The target is an ArsR family transcriptional regulator from bacteria.

Target sequence: MKKSAVVAALGALAQETRLDIFRLLVQRGPEGLAAGEIAERLHLPSATLSFHLAQLKHAGLATARRESRSIIYSADFTTTAALVSYLTENCCRGRPDLCLPSVVRPRHHQPAHGDRASRQRTAGGVN

Starting minibinder sequence: PSPRDRYVEIFVDNGVPRAEAEDMADNFDLFVDAEYGEGPEIVDAPEVQAEAQAMIDAYKKENA

Structure prediction before any mutation:
């Protein structure tokens, strides 16, 4: 991913509403969401949402497809992965664990060394 | 001209740079087609014009 494309993507995300939309689409996954569902979940006026989705699409962070009478929006996971890779490439002298939490790994290898029991680690705390 | 091309000119005429206007128009055309239907005259519908103006207003608010 080129530096100029990274700057454009970060610029598009440097707006609270677009960041909320993008995170919602990432969390939804490849199935995506209809524009009306996004508007309902984020309490956005239709035209405001349409503008922000256009900005995300322009930056390569979102895609749209038509399904019947609906427009379904998804995060562009190729661009998203490339953005994250660019930002973390050669992170911390080859210590990517310093910059990224344990991606896709269970936190503690056990169902909740803390979660289940809130346990000895969380003895004294809930979080 | 296609509805999409008419939207580009509406946005440009309201001060949106052409490159951005084209992306806004692409997305707006998809929205209008899904919500109101197809055809060159759909651009003239009052509800479509109101939505286009609201999108222009959103652009201007961010770039004010």
């Amino acid at each position: 991913m080129k530096k100029s494309a990274v700057v454009a993507a970060l610029g598009a995300l440097a707006q609270e509403t677009r960041l909320d939309i993008f995170r919602l689409l990432v969390q939804r996954g490849p199935e995506g969401l209809a524009a009306g569902e996004i508007a309902e979940r984020l309490h956005l006026p239709s035209a405001t949402l349409s503008f922000h989705l256009a900005q995300l699409k322009h930056a390569g962070l979102a895609t749209a497809r038509r399904e019947s009478r609906s427009i379904i929006y998804s995060a562009d996971f190729t661009t998203t992965a490339a953005l994250v890779s660019y930002l973390t490439e050669n992170c911390c002298r080859g210590r990517p664990d310093l910059c990224l939490p344990s991606v896709v790994r269970p936190r503690h290898h056990q169902p909740a060394h803390g979660d289940r029991a809130s346990r000895q680690r969380t003895a004294g705390g809930v979080n | 001209p296609s509805p999409r091309d008419r939207y580009v000119e509406i946005f440009v005429d309201n001060g949106v740079p052409r490159a951005e206007a084209e992306d806004m128009a692409d997305n707006f055309d998809l929205f209008v087609d899904a919500e109101y239907g197809e055809g060159p005259e759909i651009v003239d519908a009052p509800e479509v014009q109101a939505e286009a103006q609201a999108m222009i207003d959103a652009y201007k608010k961010e770039n004010a």

All structures and binding effects described here are predictions, not measurements, and may be mistaken.

The first mutant combines L30H and F31Y in binder helix 2 with E62I in helix 4, and predicted binding is weaker than for the starting design. Originally, L30 rests against target I71, F31 grazes target S46, and E62 forms a salt bridge with target R18 while touching F51. Isoleucine cannot keep that bridge, but the mutant cannot be placed reliably on the target, so the cause is uncertain. The starting design is kept.

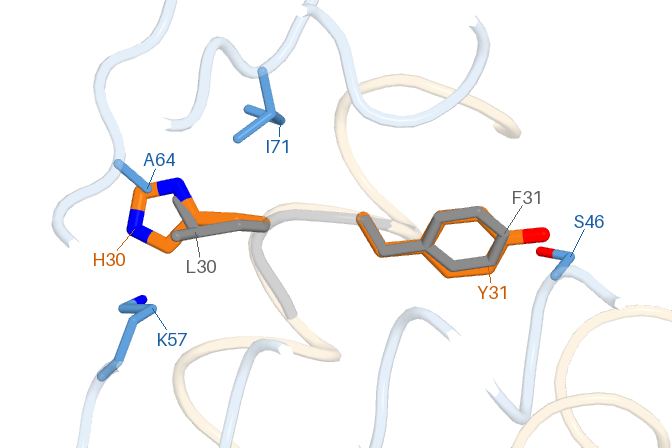
L30H and F31Y overlaid on the earlier pose, with old side chains gray, new ones orange, and target S46, K57, A64 and I71 blue. The close-ups each come from a single predicted structure, whose polar contacts are dashed; a bond that most other predictions lack is treated as absent in the text.

Pairing M55L with E62G, both in helix 4, lowers predicted affinity. Binder M55 normally lies against target S50 and F51. No dependable model of this complex emerges, though glycine necessarily removes the charge facing target R18 and may also loosen the helix.

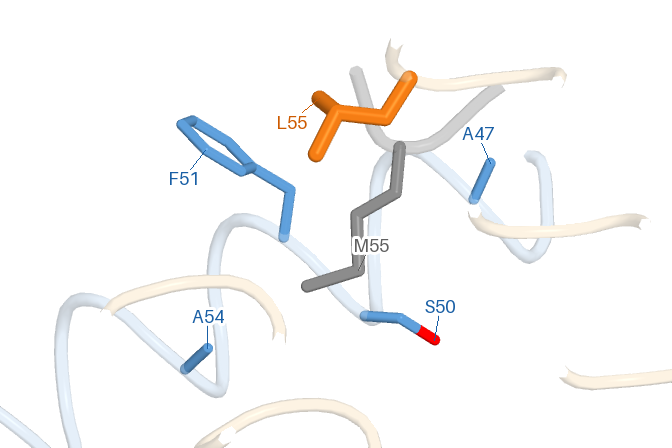
M55L beside target A47, S50, F51 and A54.

With the single substitution N27I in helix 2, predicted affinity increases greatly. The asparagine hydrogen-bonds to target S50 and Y73 and touches A54. Isoleucine gives up those bonds and packs against all three residues as well as target K57, while binder E20 gains a hydrogen bond to target Q55. This patch appears to reward a compact nonpolar group, which is cheaper to remove from water than an amide. The mutant becomes the best design so far.

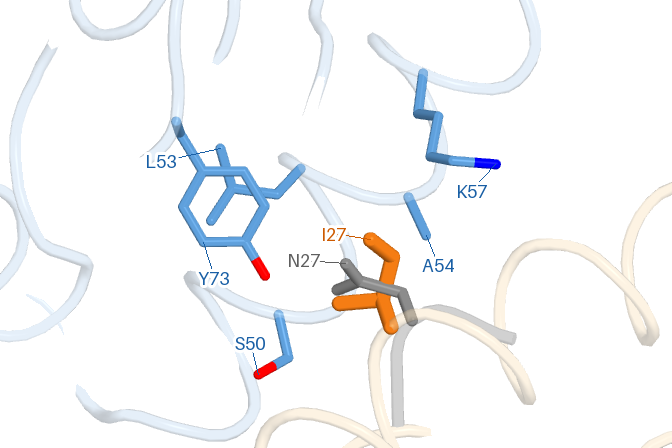
N27I among target S50, L53, A54, K57 and Y73.

Adding I27K and A54R to this design makes predicted binding much weaker. Binder A54, in helix 4, only skims target A47, and the mutant's binding geometry is uncertain. Plausibly, lysine is unwelcome in the patch that isoleucine fills beside the positive target K57, although the arginine may contribute.

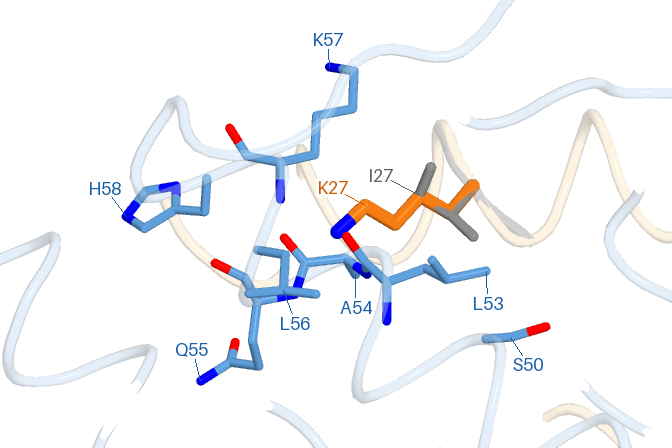
I27K overlaid on the earlier pose, near target S50, L53, A54 and K57.

The predicted effect of D29L, M55W and Y59W together is negative. Binder position 29 makes no lasting contact in either form. In helix 4, W55 keeps the methionine's partners and reaches target A54, while W59 lies on target F51 as tyrosine does. Binder E20 and F31 gain packing, but hydrogen bonds to target Q55 and S46 disappear, as does the contact between binder E62 and target F51. The extra bulk may unsettle neighboring interactions.

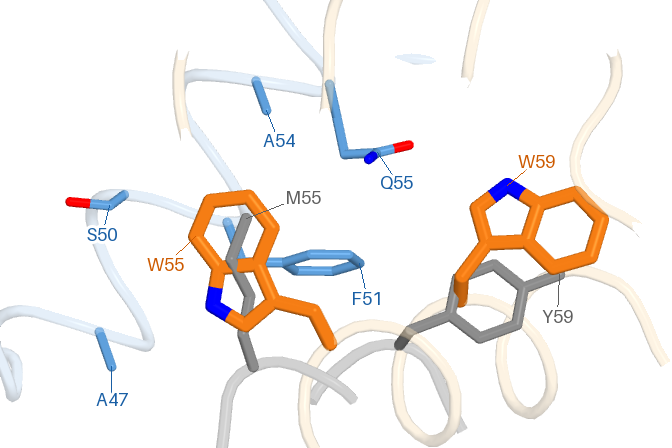
M55W and Y59W with target A47, S50, F51, A54 and Q55.

For the mutant carrying I27Y, L30V and A58L, predicted affinity is much lower. Tyrosine trades contact with target S50 for L53, valine still touches target I71, and leucine in helix 4 adds target T48 to the alanine's contact with F51. An aromatic ring may be too large at position 27, but the three effects cannot be separated here.

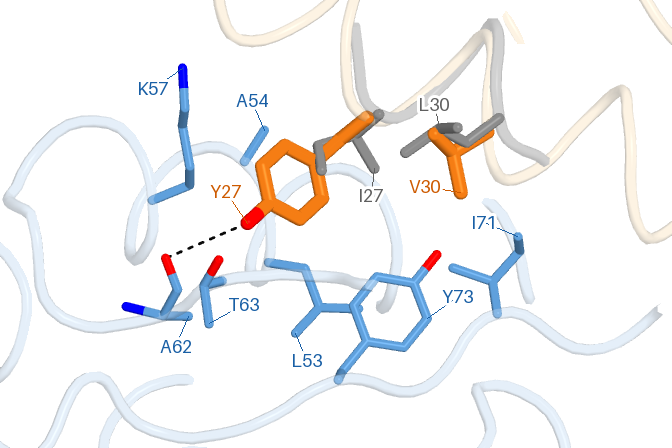
I27Y and L30V near target L53, A54, K57, I71 and Y73.

On its own, L30D weakens predicted binding. Aspartate touches target I71 just as leucine does, so the difference probably lies in the quality of the contact. A carboxylate pressed against a hydrocarbon side chain loses hydration and receives little in return.

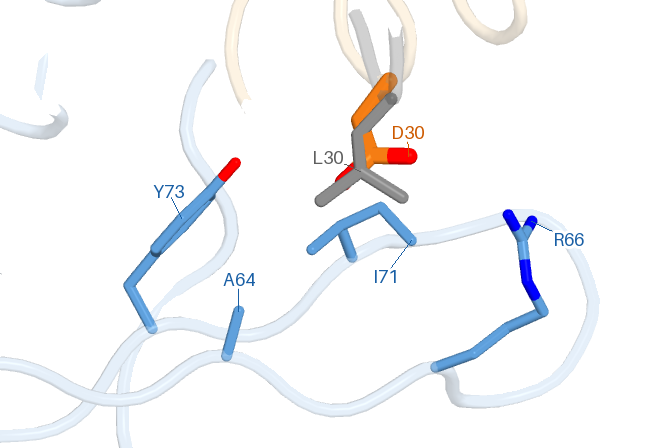
L30D beside target A64, R66, I71 and Y73.

Predicted affinity decreases sharply with E62N. Contact with target F51 survives, but the salt bridge to target R18 becomes a hydrogen bond from a neutral amide. Because this substitution stands alone, it shows that position 62 matters in the model, probably through glutamate's charge, its reach, or both.

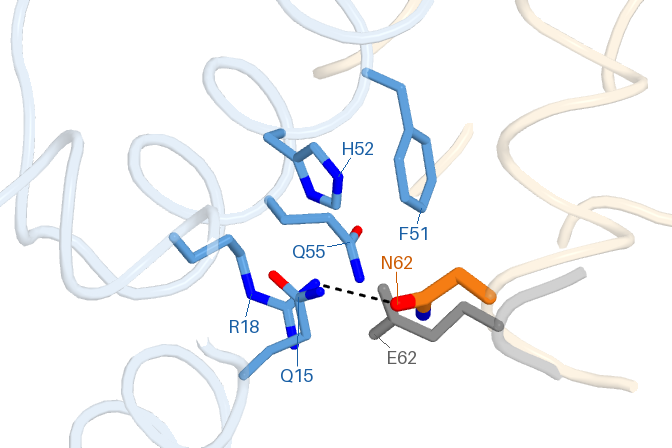
E62N with target Q15, R18, F51, H52 and Q55.

Together, A19M and I27L have a strongly negative predicted effect. Position 19, in binder helix 2, only brushes target H58 with either side chain. Leucine at 27 shifts from target S50 to L53, as tyrosine does, and binder E51 loses its hydrogen bond to target S46. Leucine and isoleucine are similarly hydrophobic, so branching may matter here, although A19M cannot be excluded.

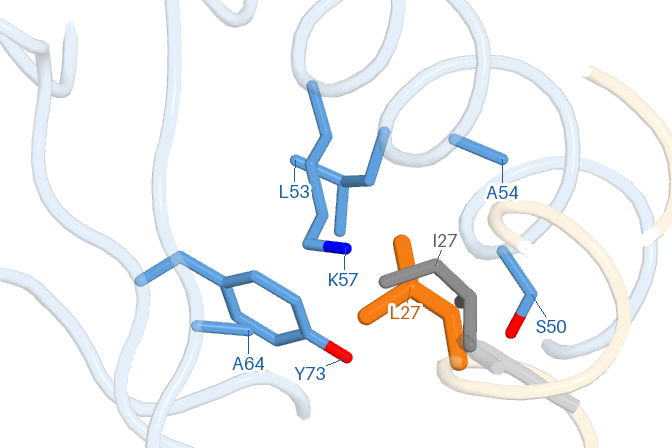
I27L among target S50, L53, A54, K57 and Y73.

When I27L is combined with M24I and M55W, predicted binding is far weaker. All three replaced residues lie against the same stretch of target helix, with binder M24 reaching from helix 2 to target F51 and A54. Reshaping them together may spoil the fit, but the modelled complex is too uncertain to show how.

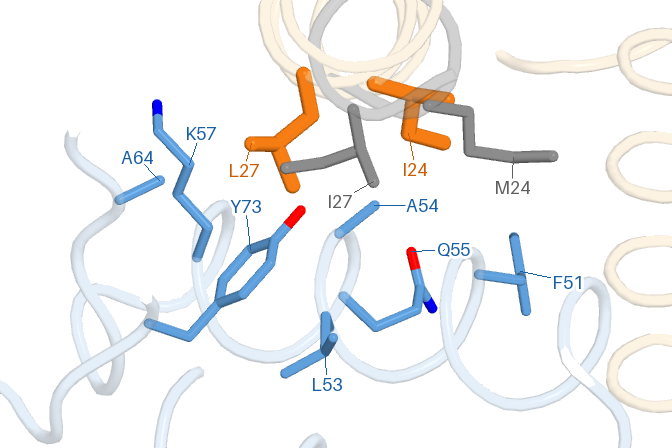
I27L and M24I near target F51, L53, A54, K57 and Y73.

The mutant with V32A and E62D has much lower predicted affinity. Position 32, in binder helix 2, has no consistent partner before or after. Aspartate retains both the bridge to target R18 and the contact with F51, and binder E20 gains packing against target H58. The contacts do not explain the loss. The shorter acid may pair less comfortably, or V32A may affect the binder's own fold.

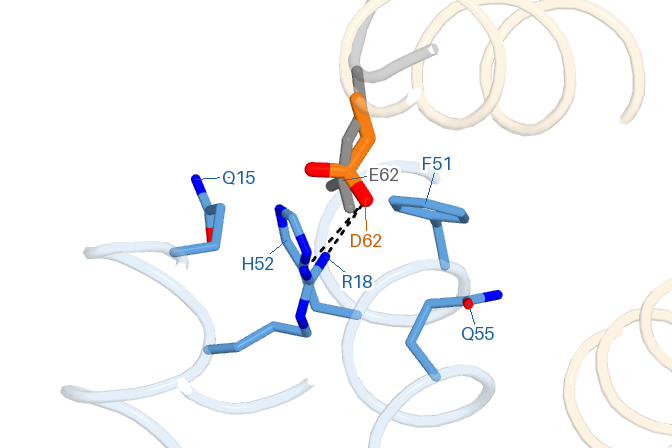
E62D beside target Q15, R18, F51, H52 and Q55.

With E51D and A58L in helix 4, predicted affinity increases. Binder residue 51 exchanges a hydrogen bond to target S46 for packing against A47. Leucine spans target T48 and F51, where alanine reaches only F51, and binder E20 settles against target H58. Broader nonpolar coverage is a plausible benefit, though neither substitution is isolated. The result also suggests that the earlier loss involving A58L owes more to I27Y or L30V. Both substitutions join N27I in the best design so far.

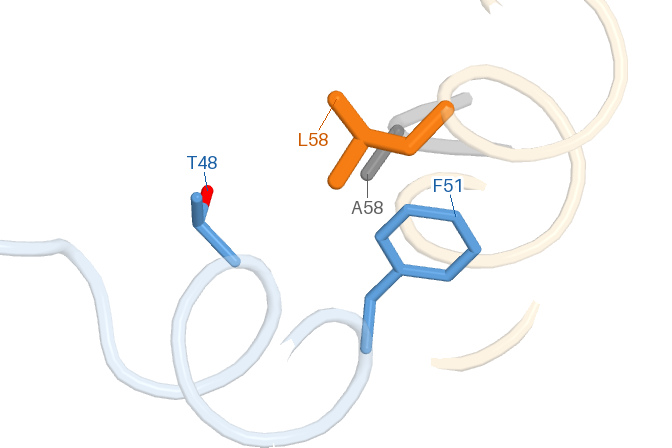
A58L with target T48 and F51.

On this new background, L30F with E62N makes predicted binding much weaker. Phenylalanine keeps the contact with target I71 and adds R66, and binder F31 now touches target A35. Asparagine again reduces the salt bridge with target R18 to a hydrogen bond. Given its effect alone, E62N could account for the decline, leaving the value of L30F unknown.

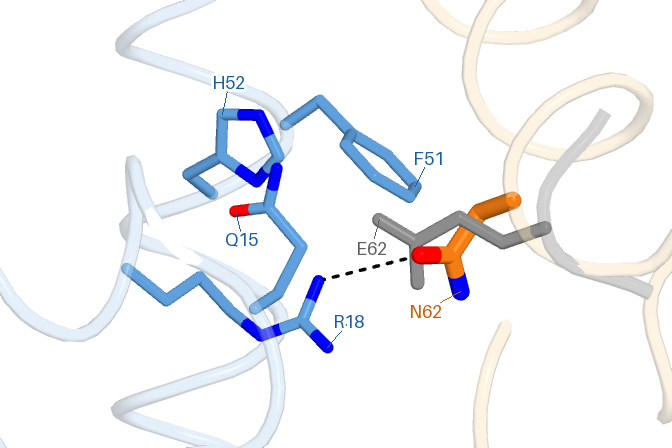
E62N near target Q15, R18, F51 and H52.

The helix 2 substitutions E20N, I27N and D33S have a negative predicted effect. N20 loses the hydrogen bond to target Q55 and scarcely reaches H58. N27 replaces isoleucine's broad packing with hydrogen bonds to target S50 and Y73, still touching A54, and S33 cannot maintain the salt bridge to target R66. Binder D23 also loses a bridge to target K57. New contacts from binder F31 to target A35 and S50 apparently do not compensate.

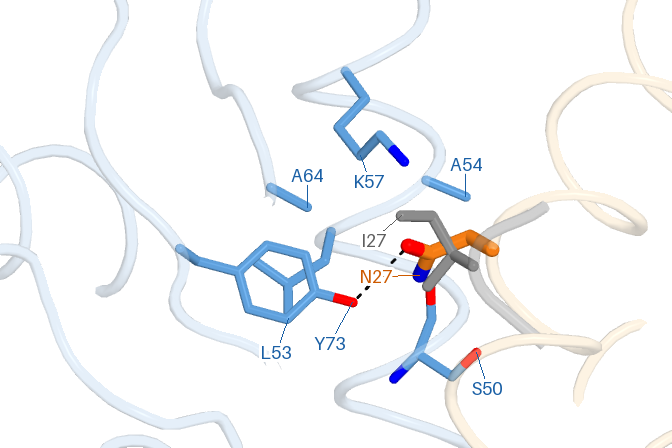
I27N among target S50, L53, A54, K57 and Y73.

Predicted binding is stronger for the mutant with D23T, A54T and Y59W. In helix 2, T23 gives up the salt bridge to target K57 but packs against target A54, K57 and H58, retaining a hydrogen bond to H58. Threonine's methyl and hydroxyl groups seem suited to this mixed surface. Binder T54 makes fuller contact with target A47 than alanine does, and W59 stays on target F51. Individual contributions are unresolved, and all three pass into the best design so far.

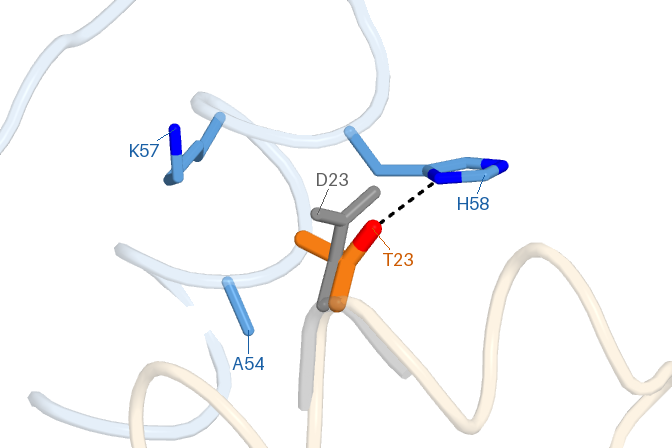
D23T beside target A54, K57 and H58.

Combining E20T with the reversal T23D decreases predicted affinity steeply. The short T20 loses the hydrogen bond to target Q55 and only grazes Q55 and H58. D23 recovers the bridge to target K57 but gives up packing against A54 and K57. The restored charge pair evidently cannot offset the lost reach at 20, the lost packing at 23, or both.

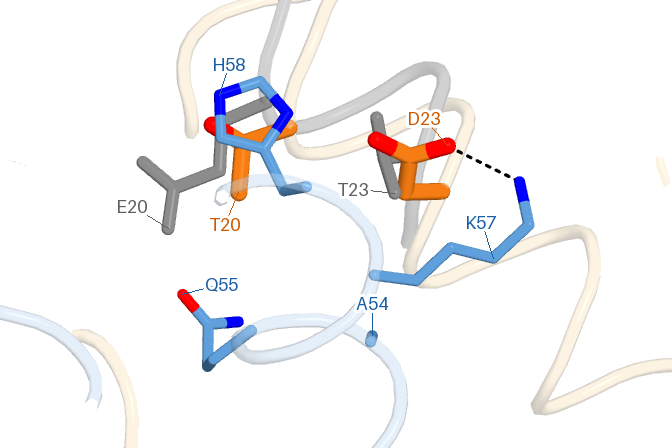
T23D and E20T with target A54, Q55, K57 and H58.

The best design overall carries D23T, N27I, E51D, A54T, A58L and Y59W. Its predicted affinity is much higher than that of the starting design, and its interface is modelled with confidence.

Final sequence: PSPRDRYVEIFVDNGVPRAEAETMADIFDLFVDAEYGEGPEIVDAPEVQADAQTMIDLWKKENA

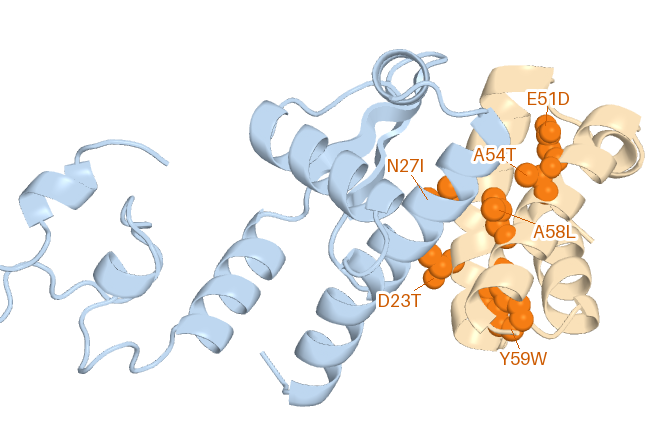
The final complex, with the target pale blue, the binder pale orange, and side chains that differ from the start as orange spheres.

The predictions favor a binder whose helices 2 and 4 cover the target's helical surface from S46 to H58 with closely fitted packing, flanked by polar contacts. The clearest preferences come from single substitutions: isoleucine at binder position 27 against target S50, A54, K57 and Y73, glutamate at 62 paired with target R18, and nonpolar leucine over aspartate at 30 against target I71.

Support for the rest comes from combined substitutions. The favored arrangement surrounds target F51 with the hydrophobic binder residues M24, M55, L58 and W59, and sets the short D51 and T54 against target A47. It places threonine at 23 beside target H58, a long glutamate at 20 within reach of target Q55, and aspartate at 33 opposite target R66.

The predictions disfavor asparagine at 27, an acid at 30 and loss of the glutamate at 62. More tentatively, they disfavor lysine, tyrosine or leucine at 27, shorter side chains at 20, and replacement of binder M55. Additional contacts alone do not ensure stronger predicted binding, which appears to depend on each side chain's shape and charge suiting the surface it meets.